# Mutating a nanobody against a Sutterellaceae DUF4431 protein

The target is a DUF4431 domain-containing protein from Sutterellaceae.

Target sequence: MYRWLLAGLLGLTFTLSASAATYRYGTPVSVTGTLGSRQGVDCCNMGKEEVVEFPAIILDHPINTIPADRQDEEGPVNGVLIMQLVMGNDSQWKFYKNNQGHRARLTCSMFVAQTGHHLTQVLCNVDSMKKASPKDTFR

Starting nanobody, numbered sequentially along the chain: EVQLVESGGGLVQAGGSLRLSCAASGSISSIKEIGWYRQAPGKQRVVVASIASDGSIDYSNSVKGRFTISRDNAKNTVYLQMNSLKPEDTAVYYCWLYLSPSRFYWGQGTQVTVSS

The predicted pose of the binder on its target:
Amino acid sequence: MYRWLLAGLLGLTFTLSASAATYRYGTPVSVTGTLGSRQGVDCCNMGKEEVVEFPAIILDHPINTIPADRQDEEGPVNGVLIMQLVMGNDSQWKFYKNNQGHRARLTCSMFVAQTGHHLTQVLCNVDSMKKASPKDTFR
Amino acid sequence: EVQLVESGGGLVQAGGSLRLSCAASGSISSIKEIGWYRQAPGKQRVVVASIASDGSIDYSNSVKGRFTISRDNAKNTVYLQMNSLKPEDTAVYYCWLYLSPSRFYWGQGTQVTVSS
């Protein structure tokens, strides 16, 4: 007495998932992703919430962020995919507006949300922006 | 075209005082919020003090009672009076400006160093 066990034991192709990169807050780091606006709730002007569009980078792959020291007031955040952008000048705003929907490489000094004007858990304080090249694809 | 220029940083002994100024210029129609952040070496940029368009003021707990934020609307200038300075207050201090949804501006920063 025998049964055809279709052991569909496909050799488990373990795709080596690259571990998400981990970055410390406050240190300039390079990230790649697609520039684009998102909607969020901005709080508060005169006690009122407002639905707004905010500038963002949508990362090619999620990242993790950790504090620089063991004080956890700026606790770690795992799986950061979207960061609100804080521009330093009008030139960076012009670059952002001209490149929405396109991949870019940014140098960010990251920080956690601290006010109702911070619409993602982690924000990118933009040090520099440029168009991504094919070489900038996440590996 | 908005510009923020900080001034008033420097080296001071613990227990001393400094007054920071931030002059905002350019195409400024209405400021929703203006304030100060600081960044110590190897740490993230953190809020210090802010003043909203309705006049409400917030301070971080680490500076309450020691720092005073004020604003001169006629000059588009914000000030940070820093008293009883501690070595832990050593950082680059950034003026920050919120004009409208999605428009944030930072100044270039001014260094404050508090020696023990």
């Amino acid at each position: 007495m025998y049964r055809w066990l279709l052991a569909g034991l496909l050799g488990l192709t373990f795709t080596l998932s690259a571990s998400a990169a981990t970055y410390r807050y406050g240190t300039p780091v390079s990230v790649t992703g697609t520039l684009g606006s998102r909607q969020g709730v901005d709080c508060c002007n005169m006690g009122k919430e407002e639905v707004v569009e905010f500038p963002a980078i949508i990362l090619d792959h999620p990242i993790n962020t950790i504090p620089a020291d063991r004080q956890d007031e700026e606790g770690p955040v795992n799986g950061v995919l979207i960061m609100q952008l804080v521009m330093g000048n009008d030139s960076q705003w012009k670059f952002y507006k001209n490149n929405q929907g396109h991949r870019a490489r940014l140098t960010c000094s990251m920080f956690v949300a601290q006010t109702g004007h911070h619409l993602t858990q982690v924000l990118c304080n933009v040090d520099s922006m440029k168009k991504a090249s094919p070489k900038d694809t996440f590996r | 075209e908005v510009q923020l220029v900080e001034s008033g940083g420097g080296l001071v002994q613990a227990g001393g005082s400094l007054r920071l100024s931030c002059a905002a210029s350019g195409s400024i129609s209405s400021i929703k919020e203006i304030g100060w952040y600081r960044q110590a070496p190897g740490k993230q940029r953190v809020v210090v003090a802010s003043i909203a368009s309705d006049g409400s003021i917030d301070y971080s707990n680490s500076v309450k009672g020691r720092f005073t934020i004020s604003r001169d609307n006629a000059k588009n200038t914000v000030y940070l009076q820093m008293n009883s300075l501690k070595p832990e207050d050593t950082a680059v201090y950034y003026c920050w400006l919120y004009l409208s949804p999605s428009r944030f501006y930072w100044g270039q920063g001014t260094q404050v160093t508090v020696s023990s």

Every structure and every effect on binding described here comes from computation, not from experiment.

## Ser102Val

With Ser102Val, the binder is predicted to hold the target much more tightly. The serine, in CDR3, only grazes the target's Glu53, Phe54, Pro55 and Trp93, whereas valine settles against target Val52 and Phe54. A branched hydrocarbon side chain plausibly suits this nonpolar patch better than a small hydroxyl group. The gain comes despite losses elsewhere, including the backbone hydrogen bond from binder Val2 to target Asp90. This variant becomes the best design so far.

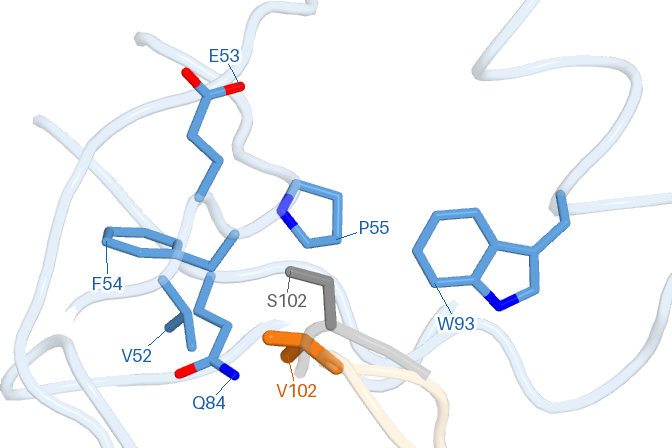
Ser102Val near target Val52, Phe54 and Trp93, with the old side chain in gray, the new one in orange and target residues in blue. Here and below, any dashes link polar atoms that lie close in one sampled model; the description keeps to bonds found in a majority of the models.

## Trp96His + Tyr98Lys + Phe104Trp

The Trp96His + Tyr98Lys + Phe104Trp change hurts predicted binding badly. Beforehand, these CDR3 residues all reach the target's His117: Trp96 brushes it, Tyr98 lies against it while hydrogen-bonding to target Asp42, and Phe104 contacts it along with target Val86. The variant cannot be placed reliably on the target, so there are no new contacts to read. Reshaping this aromatic cluster may spoil the fit, but no single mutation can be blamed, and none is kept.

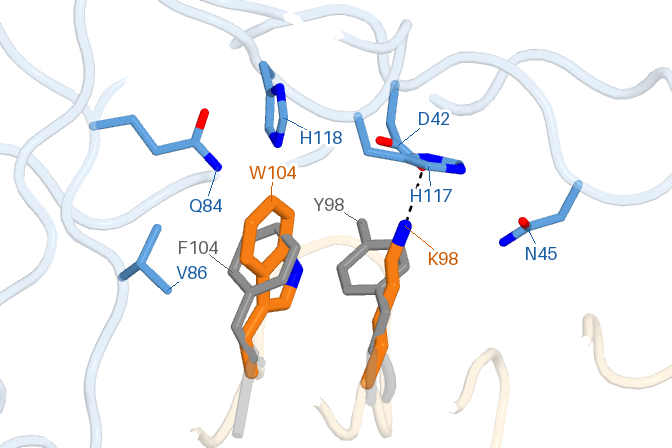
Phe104Trp and Tyr98Lys, with target Asp42, Val86, His117 and His118.

## Ser56Gly + Ser100Pro + Phe104Thr

Ser56Gly + Ser100Pro + Phe104Thr produces tighter binding in the model. Binder positions 56 in CDR2 and 100 in CDR3 make no lasting contact with the target, before or after. Thr104 gives up the phenylalanine's contact with target His117, but stays against Val86, hydrogen-bonds to the backbone of Met87 and uses its own backbone to bond to Trp93. Binder Val2 regains its bond to target Asp90, while binder Tyr105 and Trp106 pick up contacts with target Trp93 and Gly88, respectively.

Threonine, with both a methyl and a hydroxyl group, seems suited to a spot that offers a valine beside accessible backbone. Proline may also stiffen the loop, however, so the credit belongs to the set. All three mutations join Val102 in the best design so far.

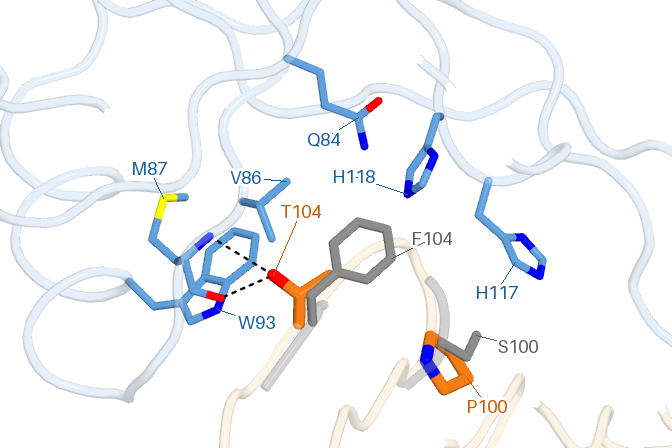
Phe104Thr and Ser100Pro, with target Val86, Met87, Trp93 and His117.

## Asp54Lys + Thr104Pro + Tyr105Trp

Carrying Asp54Lys + Thr104Pro + Tyr105Trp, the binder is expected to attach far less firmly. In the best design so far, Asp54 in CDR2 rests on target Met46, Thr104 bonds to target Met87 and Trp93, and Tyr105 lies against target Asn89, Asp90 and Trp93. No dependable arrangement of the complex emerges for the variant. Proline has neither a hydroxyl nor a backbone NH, and tryptophan is bulkier than tyrosine, so either could disturb CDR3; the lysine's part is equally unresolved. The set is dropped.

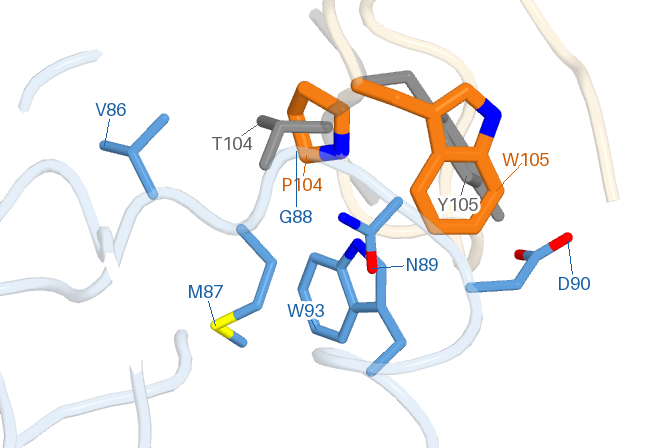
Tyr105Trp and Thr104Pro laid onto the earlier design's pose, with target Val86, Met87, Asp90 and Trp93.

## Tyr105Gly

Predicted binding deteriorates sharply after Tyr105Gly. The binder's tyrosine spreads across the target's Asn89, Asp90 and Trp93 and hydrogen-bonds to Asp90. With glycine, the model finds no convincing way to seat the binder. Removing the side chain presumably costs a broad contact surface and may loosen the end of CDR3 as well. Tyr105 stays.

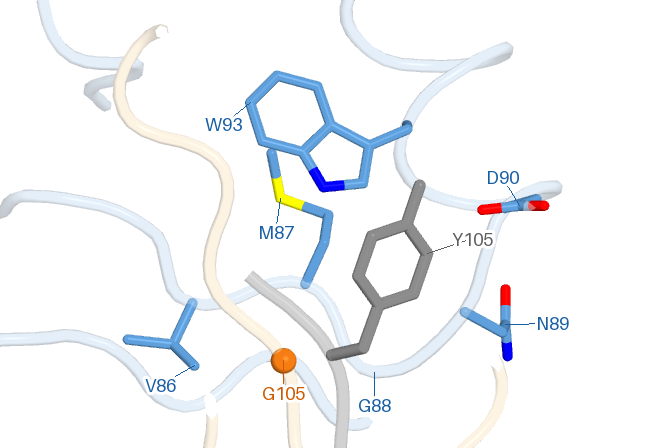
Tyr105Gly, with target Asn89, Asp90 and Trp93.

## Tyr98Phe

The predicted binding outlook for Tyr98Phe is strongly negative. Binder Tyr98 sits against target Asp42 and His117 and hydrogen-bonds to the aspartate; with phenylalanine, the binder's position becomes uncertain. Only the hydroxyl has been removed, which suggests that the bond matters a great deal. A bare ring would be a poor neighbor for a carboxylate, so the tyrosine is retained.

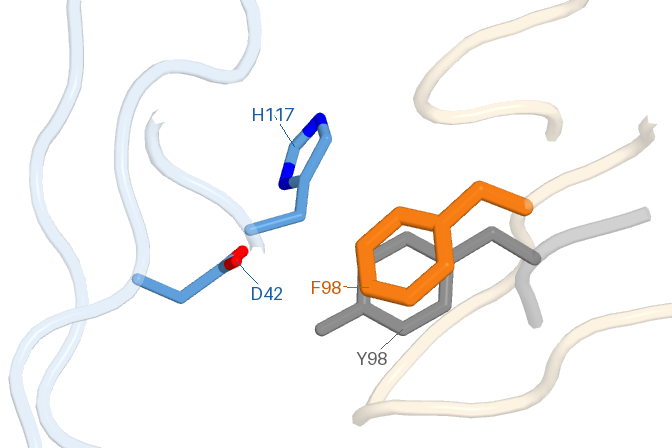
Tyr98Phe, with target Asp42 and His117.

## Arg103Ile

With Arg103Ile, the modelled binder appears to bind much less tightly. In the best design so far, this CDR3 arginine forms a salt bridge with target Asp90 and leans on target Trp93. The isoleucine variant yields no trustworthy complex. Isoleucine is shorter and uncharged, so it probably cannot replace a side chain that serves both an acid and an aromatic ring. It is not carried forward.

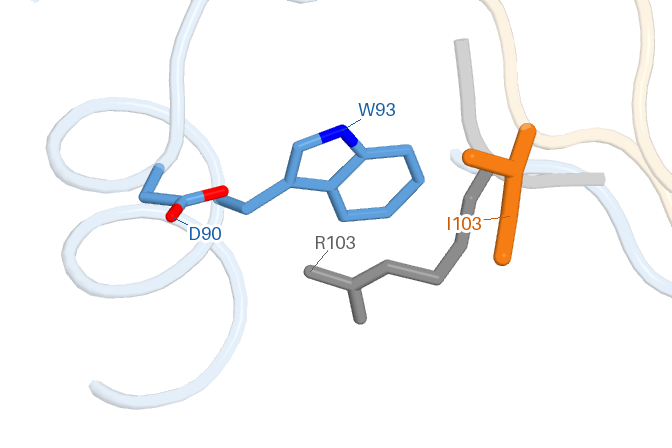
Arg103Ile, with target Asp90 and Trp93.

## Asp58Asn

The Asp58Asn change helps predicted binding. Neither aspartate nor asparagine at this CDR2 position stays in contact with the target, so the contacts do not explain the gain. Shedding a negative charge might ease the approach to a site with several acidic residues, but that is conjecture. Asn58 becomes part of the best design so far.

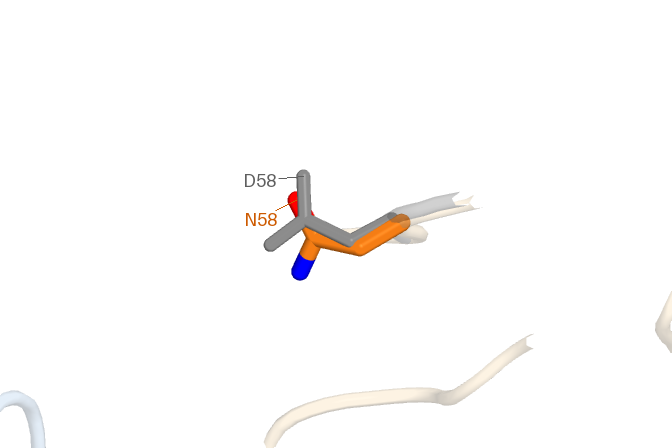
Asp58Asn, with no target residue close enough to be drawn.

## Trp96Phe + Val102Gln + Arg103Gln

Trp96Phe + Val102Gln + Arg103Gln produces far weaker binding in the model. Binder Trp96 reaches target Val86 in the best design so far, but the smaller phenylalanine holds no stable contact. Gln102 keeps the valine's contact with target Val52 and also meets Phe54. Gln103 stays on target Trp93 but loses the salt bridge to Asp90. Binder Thr104 and Tyr105 also lose their respective links to target Met87 and Asn89.

The missing charge is a reasonable suspect, given Arg103Ile, though its effect cannot be separated from the others. None of these mutations is adopted.

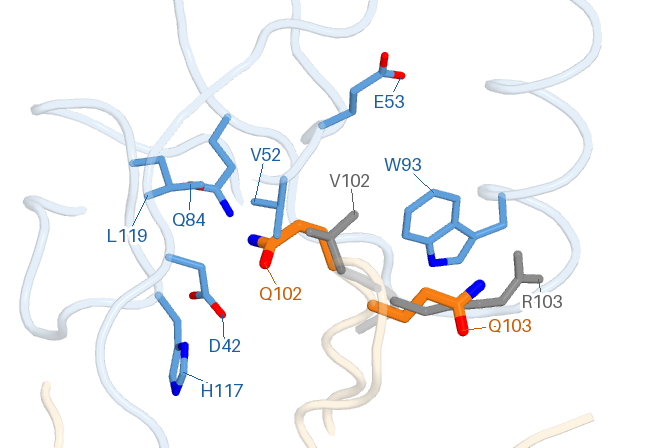
Val102Gln and Arg103Gln, with target Val52, Glu53 and Trp93.

## Pro101Thr + Val102Asn + Thr104Glu

Carrying Pro101Thr + Val102Asn + Thr104Glu, the binder is predicted to attach much less firmly. Pro101 in CDR3 only skims target Asp42 and Val52, and threonine loses even that. Asn102 still meets target Val52, now with a polar amide. Glu104 remains on target Val86 but trades the threonine's bonds to Met87 and Trp93 for one to His118.

Elsewhere, binder Arg103 ends up near the like-charged target Lys97, binder Tyr37 loses its hydrogen bond to target His118, and binder Lys43 loses its salt bridge to target Asp69. The pattern suggests that the combined mutations unsettle CDR3 and shift the framework with it. The variant is set aside.

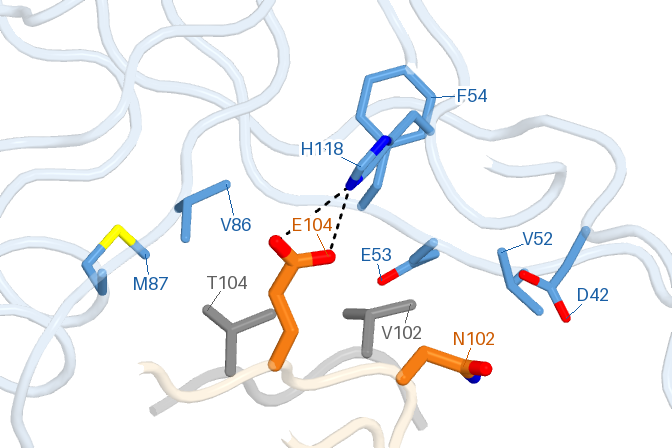
Val102Asn and Thr104Glu, with target Val52, Val86, Met87 and His118.

## Tyr105Ile

Predicted binding falls steeply after Tyr105Ile. The tyrosine's contacts with target Asn89, Asp90 and Trp93 disappear, and isoleucine makes only glancing contact with target Met87 and Gly88. More distant links go too, including the salt bridge from binder Lys43 to target Asp72. Together with the glycine result, this suggests that the position needs tyrosine's flat ring, its hydrogen bonding or both, and that nonpolar bulk alone is insufficient. Tyr105 is kept.

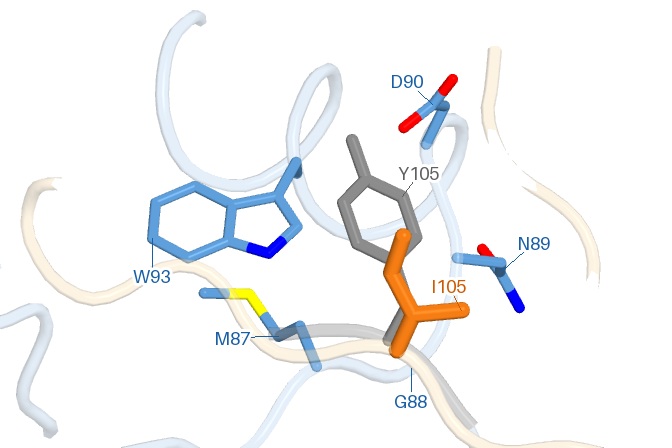
Tyr105Ile, with target Met87, Gly88, Asp90 and Trp93.

## Asp54Asn

For Asp54Asn, the predicted binding outlook is roughly neutral. Asparagine rests against target Met46 just as the binder's aspartate does. The two are similar in shape, and methionine offers no charge to pair with, so the negative charge seems dispensable. The best design so far keeps Asp54.

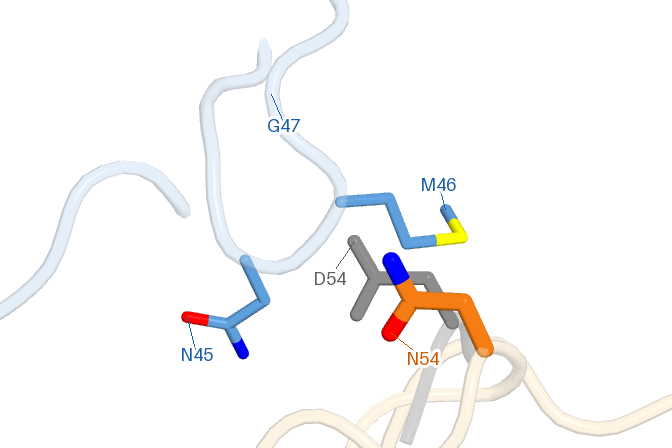
Asp54Asn, with target Asn45, Met46 and Gly47.

## Asp54Pro

With Asp54Pro, the binder is expected to bind far less tightly. Proline retains only a faint touch on target Met46, where aspartate sits snugly. Target Asn45 loses both its hydrogen bond with binder Ser53 and its contact with binder Lys32. Since removing the charge is tolerated, the likelier cause is proline's constrained backbone, which could reshape the CDR2 turn and displace its neighbors. The mutation is discarded.

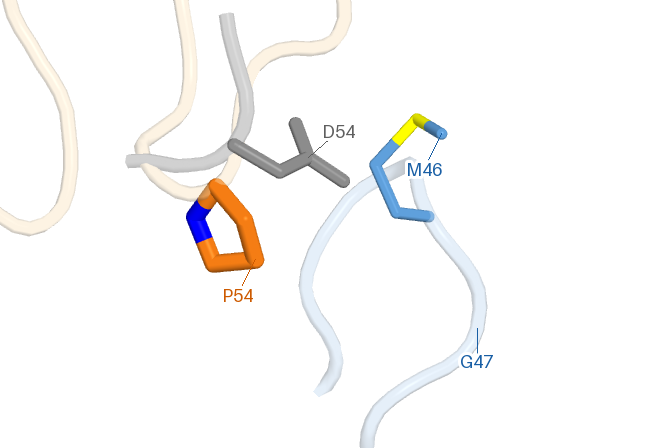
Asp54Pro, with target Met46 and Gly47.

## Asp54Ser

The Asp54Ser change is about neutral for predicted binding. Serine, although shorter than aspartate, preserves the contact with target Met46. Read alongside asparagine and proline, this suggests that the shape of the turn matters more than which small polar residue occupies it. The best design so far is unchanged.

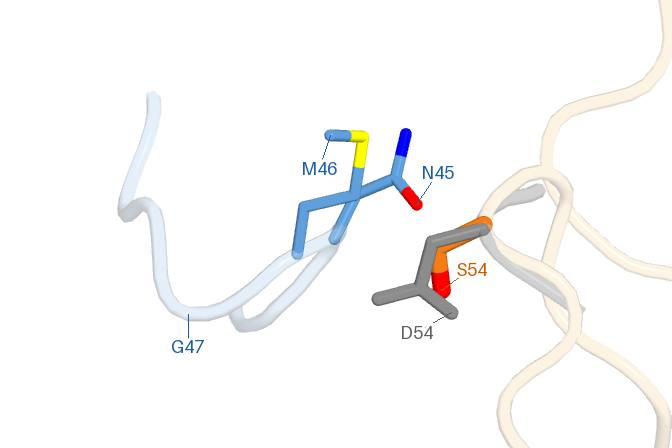
Asp54Ser, with target Asn45, Met46 and Gly47.

## Arg103Pro

Arg103Pro produces much weaker binding in the model. It removes the side chain that pairs with target Asp90 and lies on target Trp93, and no reliable placement of the binder remains. Proline may also distort CDR3, but the loss of positive charge is common to every replacement tried here and is the simplest shared explanation. Arg103 stays.

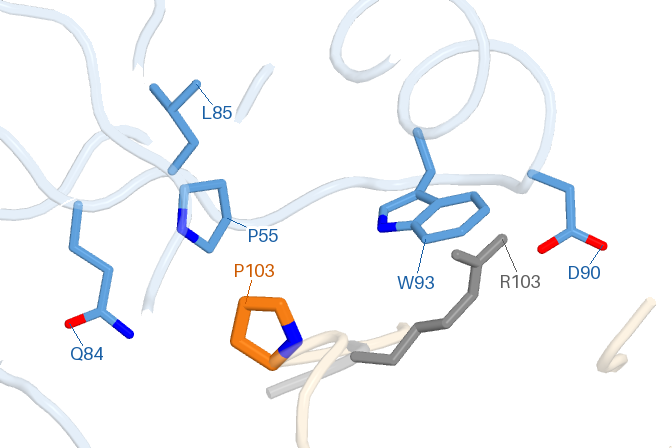
Arg103Pro, with target Asp90 and Trp93.

## Tyr98Trp

Carrying Tyr98Trp, the binder is predicted to attach less firmly. Tryptophan maintains the contact with target His117 but neither hydrogen-bonds to target Asp42 nor lies against it. The loss is milder than with phenylalanine, perhaps because the larger ring partly compensates at the histidine. Both results point to a need for a hydroxyl positioned to reach Asp42, and Tyr98 is retained.

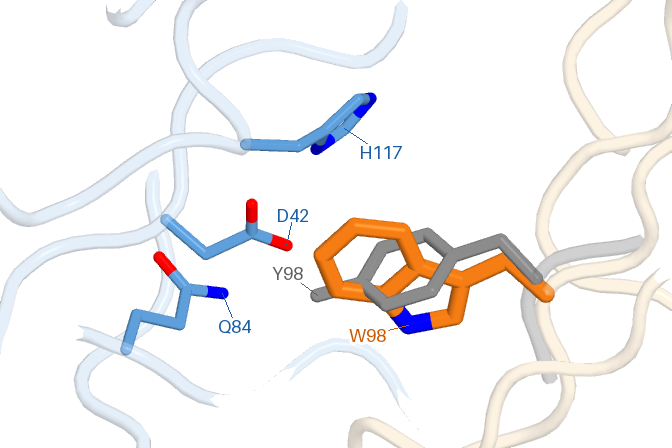
Tyr98Trp, with target Asp42 and His117.

## What the predictions favor for this target

The best design overall carries Ser56Gly + Asp58Asn + Ser100Pro + Ser102Val + Phe104Thr. It is predicted to bind far better than the starting nanobody, and its interface is modelled with confidence.

Final sequence: EVQLVESGGGLVQAGGSLRLSCAASGSISSIKEIGWYRQAPGKQRVVVASIASDGGINYSNSVKGRFTISRDNAKNTVYLQMNSLKPEDTAVYYCWLYLPPVRTYWGQGTQVTVSS

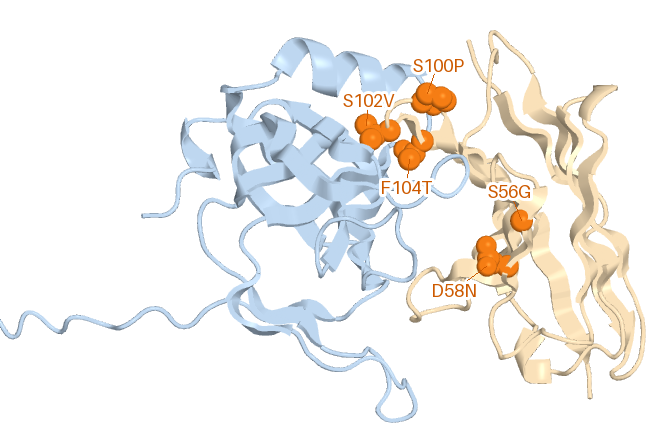
The whole final complex, with the target in pale blue, the binder in pale orange and the side chains that differ from the start as orange spheres.

The predictions favor a binder whose CDR3 engages two target aspartates along with the rings beside them. Binder Tyr98 supplies a hydroxyl for target Asp42 and a ring for His117. Around target Asp90 and Trp93, the preference is for a long, positively charged arginine at binder position 103 and a tyrosine at 105. Between these anchors, valine at 102 suits target Val52. Threonine at 104 fits target Val86 and the Met87 backbone, although it was introduced only in combination.

The binder's framework also contributes, untested by mutation: Lys43 pairs with target Asp69 and Asp72, Gln44 lies against target Tyr25, Glu74 and Phe111, and Trp106 meets target Val86, Gly88 and Asn125. In CDR2, small polar residues serve about equally at position 54, and asparagine is preferred to aspartate at 58. The changes to avoid are proline at 54, an uncharged residue at 103, and replacement of either Tyr98 or Tyr105, bearing in mind that at 98 even another aromatic ring is predicted to weaken binding.